# Fitting a minibinder to a greasy, arginine-edged surface

How can a small protein cover exposed hydrophobic side chains while accommodating the positive charges beside them? That is the problem posed by this site on a coenzyme Q-binding protein COQ10 START domain-containing protein from Pseudonocardiaceae, where a loop and a neighbouring helical stretch present nonpolar residues among arginines.

Target sequence: MRSYRFRSTWLVAAAPNLVFGAVVDLAGYPDWWPDVRSVRRIDDDTAELVCRATLPFELVLRLRRAVEDESAGRIRVDLSGDLEGFLAGRITDLGGTTRLEIVQEVVAHKRILRRFDRVARPVFRANHALMMGRGRRGLVAHLTNGI

Starting minibinder, 68 residues: SEDEFTRERFLRIMRRMARLLRRAEREGDREAARELVALFRSFLSILFGKEAADAYSDEELYDILRNA

Modelled complex:
């Protein structure tokens, strides 16, 4: 089973604690990340997210908190469901701007992605890039316009 | 419904692309390769807009598909 590895860097003109707080608040994601369509709390550490970017299918993901260390600027969630693996974040204070580095490494269990693996990979990577772009812009707007 | 039509069309495009890639690689079918790249470019244009899709040459798009 081939994995996907993604790396993204978001520069946010907001204090690091505000970026950290928004990123760890899974229930708040639909308020600023349009591709996150719904969030359902399962327990204090686990939520189910339904995501849909441009492609005509949803990803149903279970996110489990693994690391939330504000002083170290470290975040990690474990993913299961339609994607299996992890998302890791690192927050760095650049003085007036916060850098959020995001690494994701996942195996896709969604049938359409598995069936058409070779042609699906570049299409799914493009879809992921769009989703991350909207997430970055949404977070920036959320933290600069709402506060 | 509109969602069903969109999903069905997506699946049809993905099946077509997979078939074209097999023909291009296994049979050396240059027409299949050209059709594959055209179809992929059209699909990327839907996802990213025409300007972004047009930033790639046909060879670059084919290489992306071959190395996926």
């Amino acid at each position: 089973m081939r994995s996907y590895r993604f790396r993204s860097t978001w520069l946010v003109a907001a204090a690091p604690n505000l970026v950290f707080g928004a990123v760890v608040d899974l229930a708040g994601y639909p308020d600023w990340w349009p591709d996150v369509r719904s969030v359902r709390r399962i327990d204090d550490d686990t939520a189910e997210l339904v995501c849909r970017a441009t492609l005509p299918f949803e990803l149903v993901l279970r996110l489990r908190r693994a690391v939330e260390d504000e002083s170290a600027g470290r975040i990690r969630v474990d993913l299961s469901g339609d994607l299996e693996g992890f998302l890791a974040g690192r927050i760095t204070d650049l003085g007036g701007t916060t850098r959020l580095e995001i690494v994701q490494e996942v195996v896709a269990h969604k049938r359409i992605l598995r069936r058409f693996d070779r042609v699906a990979r570049p299409v799914f990577r493009a879809n992921h890039a769009l989703m991350m772009g909207r997430g970055r812009r949404g977070l920036v707007a959320h933290l600069t316009n709402g506060i | 419904s509109e969602d069903e039509f969109t999903r069905e069309r997506f699946l049809r495009i993905m099946r077509r692309m997979a078939r074209l890639l097999r023909r291009a690689e296994r049979e050396g079918d240059r027409e299949a390769a050209r059709e594959l790249v055209a179809l992929f470019r059209s699909f990327l244009s839907i996802l990213f807009g025409k300007e972004a899709a047009d930033a790639y040459s046909d060879e670059e798009l084919y290489d992306i598909l071959r190395n996926a």

All structures and binding outcomes here come from a structure prediction model, and none has been measured. Each trial mutates the binder, starting from the best design so far, and is compared with that design.

## 1. Arg15→Leu and Met17→Tyr

What happens when helix 1 takes both Arg15→Leu and Met17→Tyr?

Result: The variant ranks far worse and is set aside. Originally, binder Arg15 lies against target Phe116, and binder Met17 against target Val119. The variant cannot be placed reliably on the target, so its contacts are unknown, and neither mutation can be blamed alone.

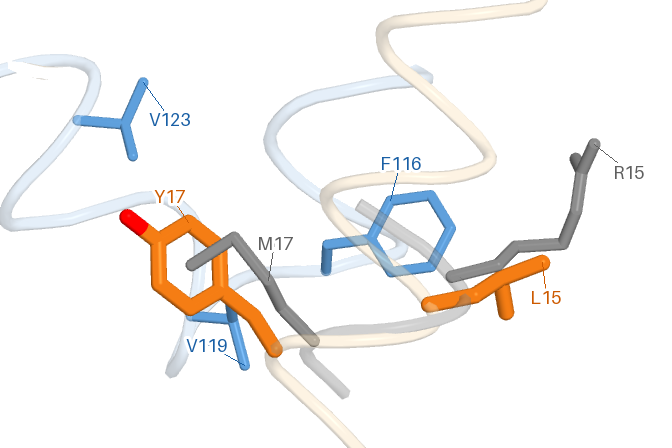
Arg15→Leu and Met17→Tyr near target Phe116, Val119 and Val123, with old side chains gray, new ones orange and target residues blue. Only one of the repeated predictions is pictured each time, with dashes for its possible hydrogen bonds; only those that persist from model to model count as bonds in the text.

## 2. Met14→Val and Leu21→Phe

How do two hydrophobic exchanges in helix 1, Met14→Val and Leu21→Phe, fare?

Result: This design is predicted to bind more weakly and is dropped. Binder Met14 had covered target Phe116, Val119 and Ala120, while binder Leu21 met target Arg118 and Val119. The new arrangement is uncertain, but keeping both positions nonpolar is apparently not enough.

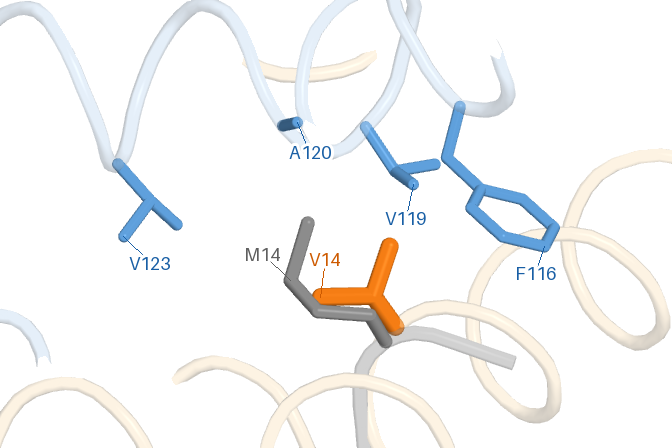
Met14→Val beside target Phe116, Val119, Ala120 and Val123.

## 3. Asp3→Asn

Does removing a charge from the opening loop, through Asp3→Asn, matter?

Result: The ranking is about the same, and the starting design stays. Binder Asp3 only grazes target Arg52, and asparagine finds no lasting partner, suggesting that this charge contributes little. Binder Phe5 gains contact with target Pro56, without evident benefit.

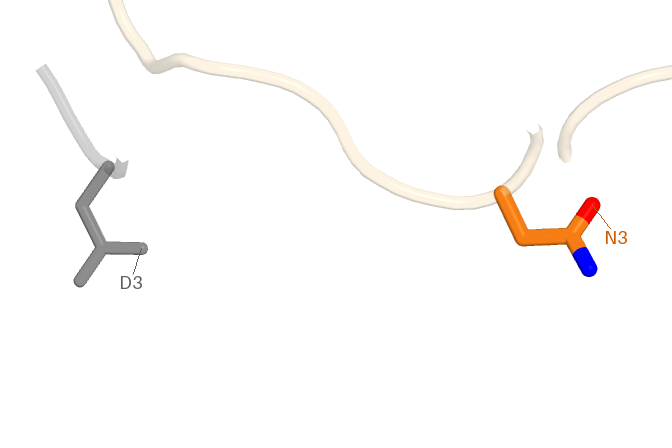
Asp3→Asn, with the old binder overlaid on the new pose and no target residue near enough to draw.

## 4. Met14→Gln

What does Met14→Gln, a polar replacement of similar length, do in helix 1?

Result: The variant is expected to be a far weaker binder, so methionine stays. No dependable pose emerges. Glutamine plausibly pushes its amide into the nonpolar patch of target Phe116, Val119 and Ala120, where it would shed water without finding replacement hydrogen bonds.

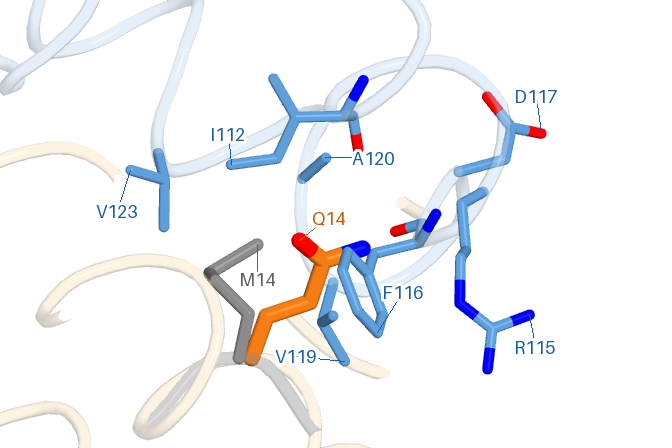
Met14→Gln overlaid on the earlier pose, among target residues including Phe116, Val119 and Ala120.

## 5. Phe10→Met

What if Phe10→Met trades a ring in helix 1 for a flexible chain?

Result: Predicted binding is essentially unchanged, and phenylalanine is retained. Both side chains touch target Leu55, Pro56, Phe57 and Ile112. Bridging the target's loop and helix therefore seems possible without an aromatic ring.

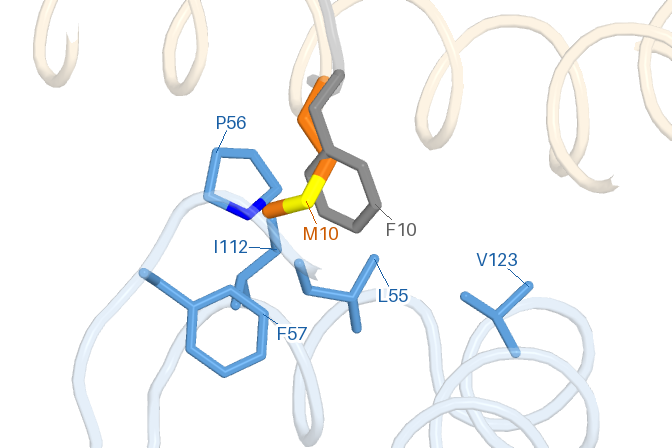
Phe10→Met with target Leu55, Pro56, Phe57, Ile112 and Val123.

## 6. Ile64→Thr

How does helix 4 respond to the smaller, more polar side chain of Ile64→Thr?

Result: The two designs rank about level, so isoleucine remains. Either residue rests against target Pro122. Threonine is also branched and keeps a methyl group, which may be all this contact needs.

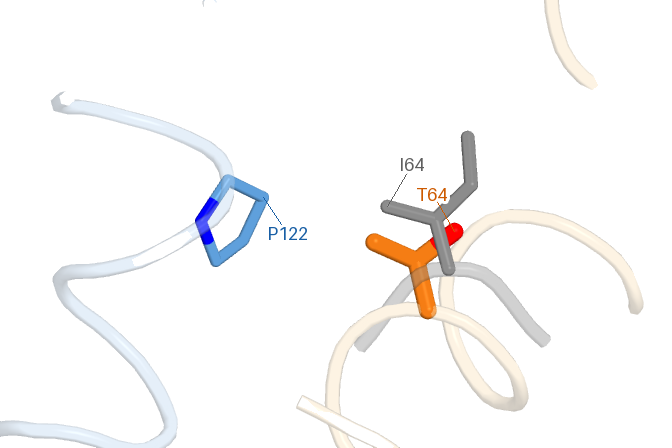
Ile64→Thr next to target Pro122.

## 7. Thr6→Leu and Ala68→Trp

What follows from enlarging residues in both terminal loops, with Thr6→Leu and Ala68→Trp?

Result: The design is predicted to bind far more weakly and is discarded. Binder Thr6 had touched target Pro56. Binder Ala68 had nestled against target Arg121 and Pro122 and made a backbone hydrogen bond to target Arg2. Tryptophan might crowd that corner, but no trustworthy pose shows it, and the mutations came together.

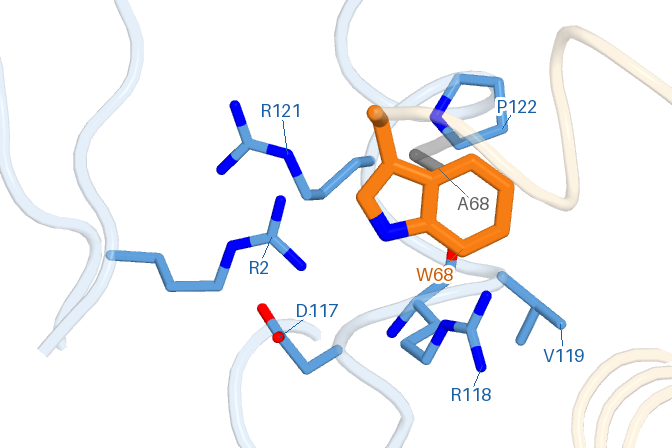
Ala68→Trp among target residues including Arg2, Arg118, Arg121 and Pro122.

## 8. Thr6→Phe

And what about Thr6→Phe alone in the opening loop?

Result: Expected binding hardly moves, and the mutation is not kept. Phenylalanine meets target Pro56 as threonine does. This tolerance of bulk casts suspicion on Ala68→Trp in the previous trial, although leucine at binder position 6 has no separate test.

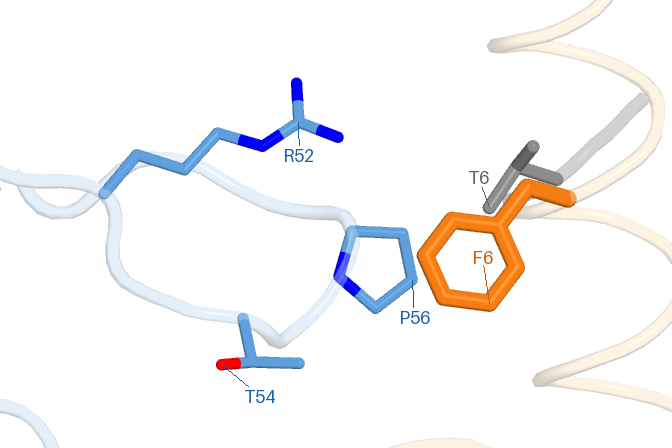
Thr6→Phe beside target Arg52, Thr54 and Pro56.

## 9. Asp3→Asn and Met14→Asp

What if Asp3→Asn removes an acid from the loop while Met14→Asp adds one to helix 1?

Result: This pair ranks far worse and is left behind, with no reliable pose. Changing binder Asp3, which just brushes target Arg52, made little difference alone, so Met14→Asp is the likely cause. Burying a carboxylate against target Phe116, Val119 and Ala120 would probably be costly.

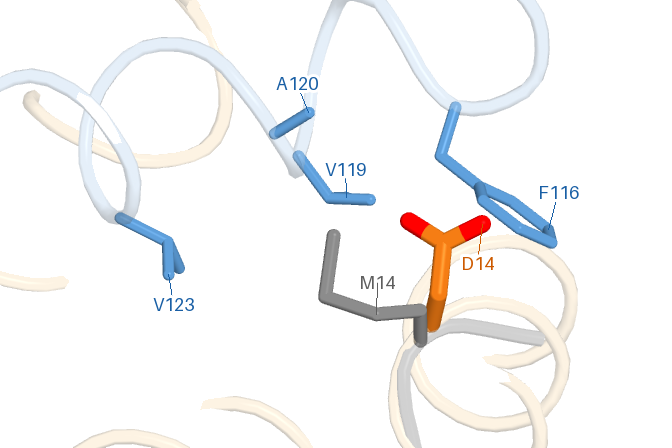
Met14→Asp overlaid on the earlier pose, with target Phe116, Val119, Ala120 and Val123.

## 10. Met17→Trp and Glu25→Trp

How do two large rings in helix 1, from Met17→Trp and Glu25→Trp, affect the design?

Result: It is expected to be a weaker binder, and the starting design stands. Binder Met17 had contacted target Val119, and binder Glu25 had formed a salt bridge with target Arg118. Tryptophan cannot supply that charge. With the pose unresolved, either lost charge pairing or added bulk could be responsible.

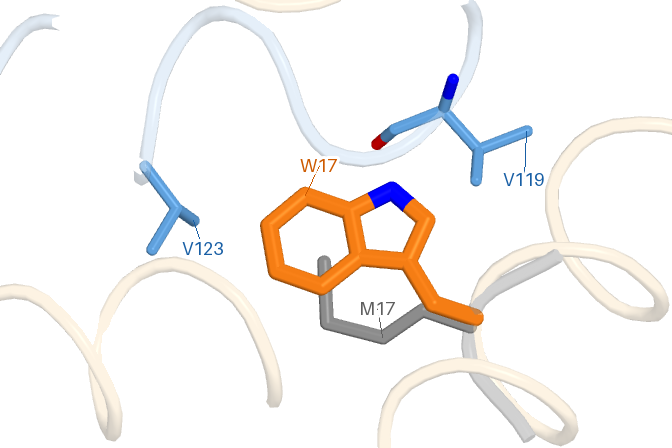
Met17→Trp near target Val119 and Val123.

## 11. Arg7→Pro

What does Arg7→Pro do at the beginning of helix 1?

Result: The variant is predicted to bind more tightly and becomes the best design so far. Arginine only skims target Pro56, whereas proline settles against it, and binder Phe5 joins that contact. Proline often suits a helix's first turn, and its rigidity may help position the adjoining binder loop.

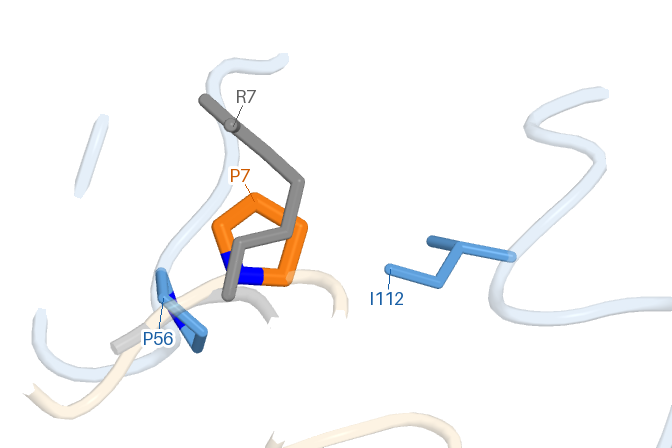
Arg7→Pro with target Pro56 and Ile112.

## 12. Phe5→Ile

With binder Pro7 in place, what comes of Phe5→Ile in the opening loop?

Result: It ranks better and is carried forward. Phenylalanine touches target Leu55 and Pro56, while isoleucine keeps only Pro56. Binder Phe40 also loses contact with target Val123, and binder Ala68 with target Pro122. These contacts do not explain the improvement.

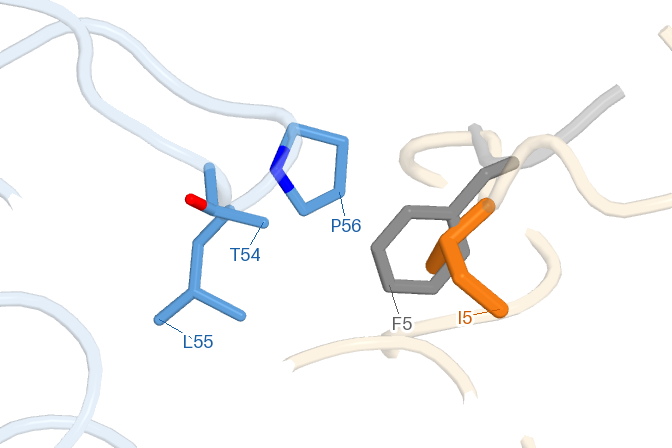
Phe5→Ile beside target Thr54, Leu55 and Pro56.

## 13. Met14→His and Ala68→Thr

Where do Met14→His in helix 1 and Ala68→Thr at the chain's end leave the design?

Result: Binding is predicted to be far weaker, and neither mutation is kept. Binder Ala68 had lain against target Arg118 and Arg121, with a backbone hydrogen bond to target Arg2. Histidine's polar ring may fit poorly where methionine met target Phe116, Val119 and Ala120. However, the pose is uncertain and either mutation could contribute.

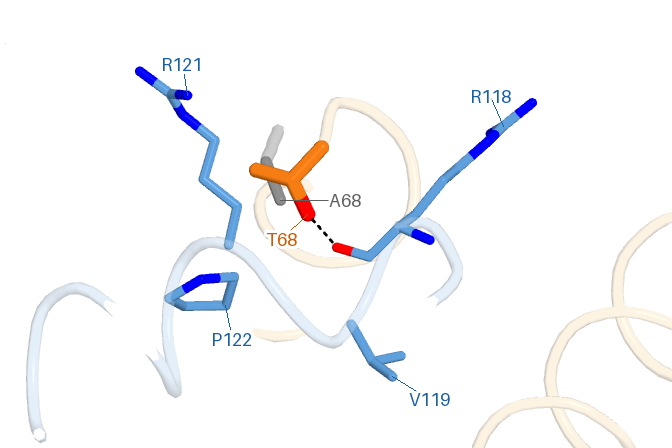
Ala68→Thr with target Arg118, Val119, Arg121 and Pro122.

## 14. Leu11→Glu and Met14→Thr

What happens when Leu11→Glu and Met14→Thr make helix 1 more polar?

Result: The design is expected to be a stronger binder, and both mutations are carried forward. Binder Leu11 had touched target Ile112 and Phe116, whereas glutamate forms salt bridges with target Arg111 and Arg115. Binder Thr14 still meets target Phe116 and Val119, though not Ala120. Elsewhere, binder Phe10 gains target Val123, binder Ala68 regains target Pro122, and binder Leu47 leaves target Thr54.

Charge pairing may help, and compact threonine may offer a methyl group without burying polar atoms as deeply as glutamine would. Neither mutation is tested alone, so the credit belongs to the pair.

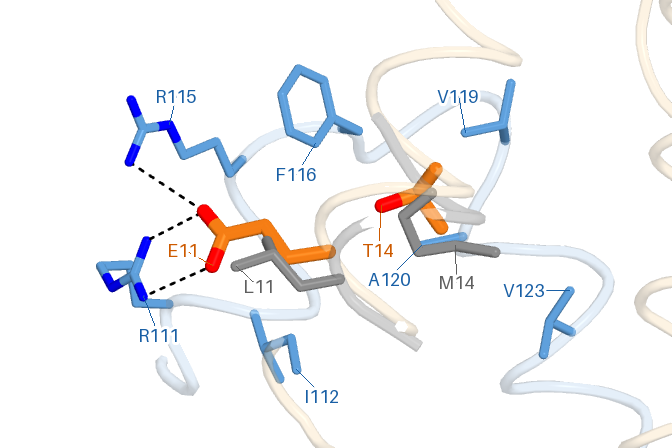
Leu11→Glu and Met14→Thr among target residues including Arg111, Arg115, Phe116 and Val119.

## 15. Glu25→Arg and Phe40→Tyr

How do Glu25→Arg in helix 1 and Phe40→Tyr in helix 2 fare together?

Result: They rank far worse and are dropped. Reversing the charge removes the salt bridge to target Arg118 and may cause repulsion, while tyrosine adds a hydroxyl to the ring that met target Pro122. Either could matter, and the variant has no dependable placement to inspect.

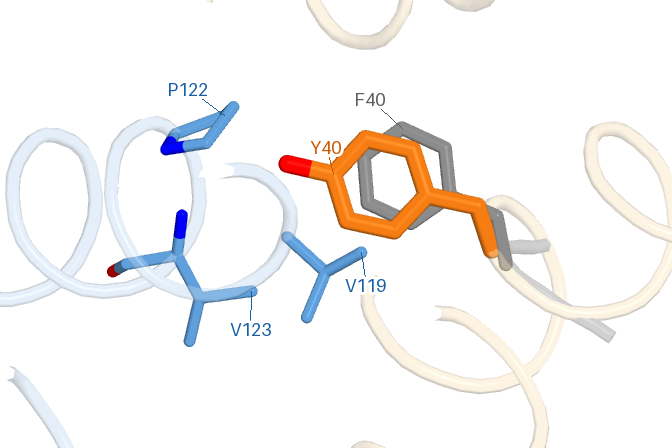
Phe40→Tyr near target Val119, Pro122 and Val123.

## 16. Phe10→Trp and Glu11→Gln

What is the effect of Phe10→Trp and Glu11→Gln, side by side in helix 1?

Result: The variant is predicted to bind far more weakly and is not kept. Glutamine lacks the charge that paired with target Arg111 and Arg115. Tryptophan may overfill the space among target Leu55, Pro56, Phe57, Ile112 and Val123. No reliable pose emerges, and the two effects cannot be separated.

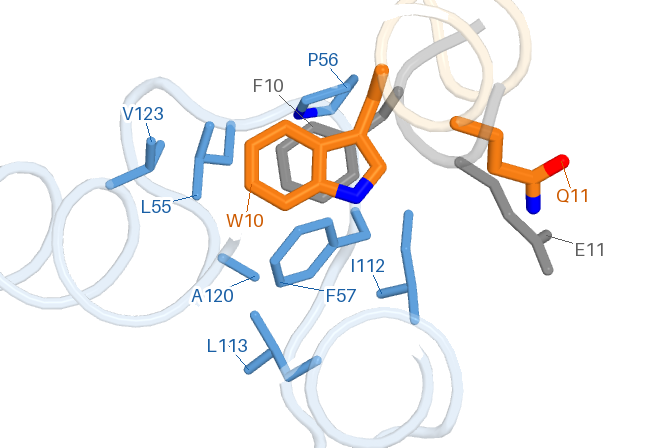
Phe10→Trp and Glu11→Gln with target residues including Leu55, Pro56, Phe57 and Ile112.

## What this target wants from a binder

The best design overall comes from trial 14. It carries Phe5→Ile, Arg7→Pro, Leu11→Glu and Met14→Thr, ranks far better than the start, and has a confidently predicted interface.

Final sequence: SEDEITPERFERITRRMARLLRRAEREGDREAARELVALFRSFLSILFGKEAADAYSDEELYDILRNA

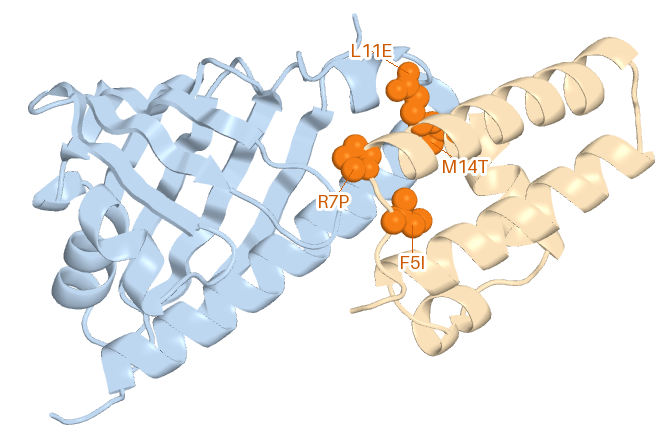
The whole final complex, with the target pale blue, the binder pale orange and side chains that differ from the start as orange spheres.

The predictions favor a nonpolar centre. Binder Ile5, Pro7 and Phe10 gather around target Pro56, and methionine also serves at binder position 10. Binder Thr14, Arg15, Met17 and Ala18 cover target Phe116 and Val119. Binder Phe40, Phe43, Phe48 and Ile64 continue along the target helix from Pro122 to Leu130.

At the edge, they favor acids facing arginines: binder Glu11 with target Arg111 and Arg115, and binder Glu25 with target Arg118. The binder's small Ala68 adds a backbone hydrogen bond to target Arg2.

They disfavor glutamine, and probably aspartate, at binder position 14. Paired mutations suggest, less firmly, avoiding histidine there, large rings at binder position 17, tryptophan at 10, larger residues at 68, and the loss of either bridging glutamate.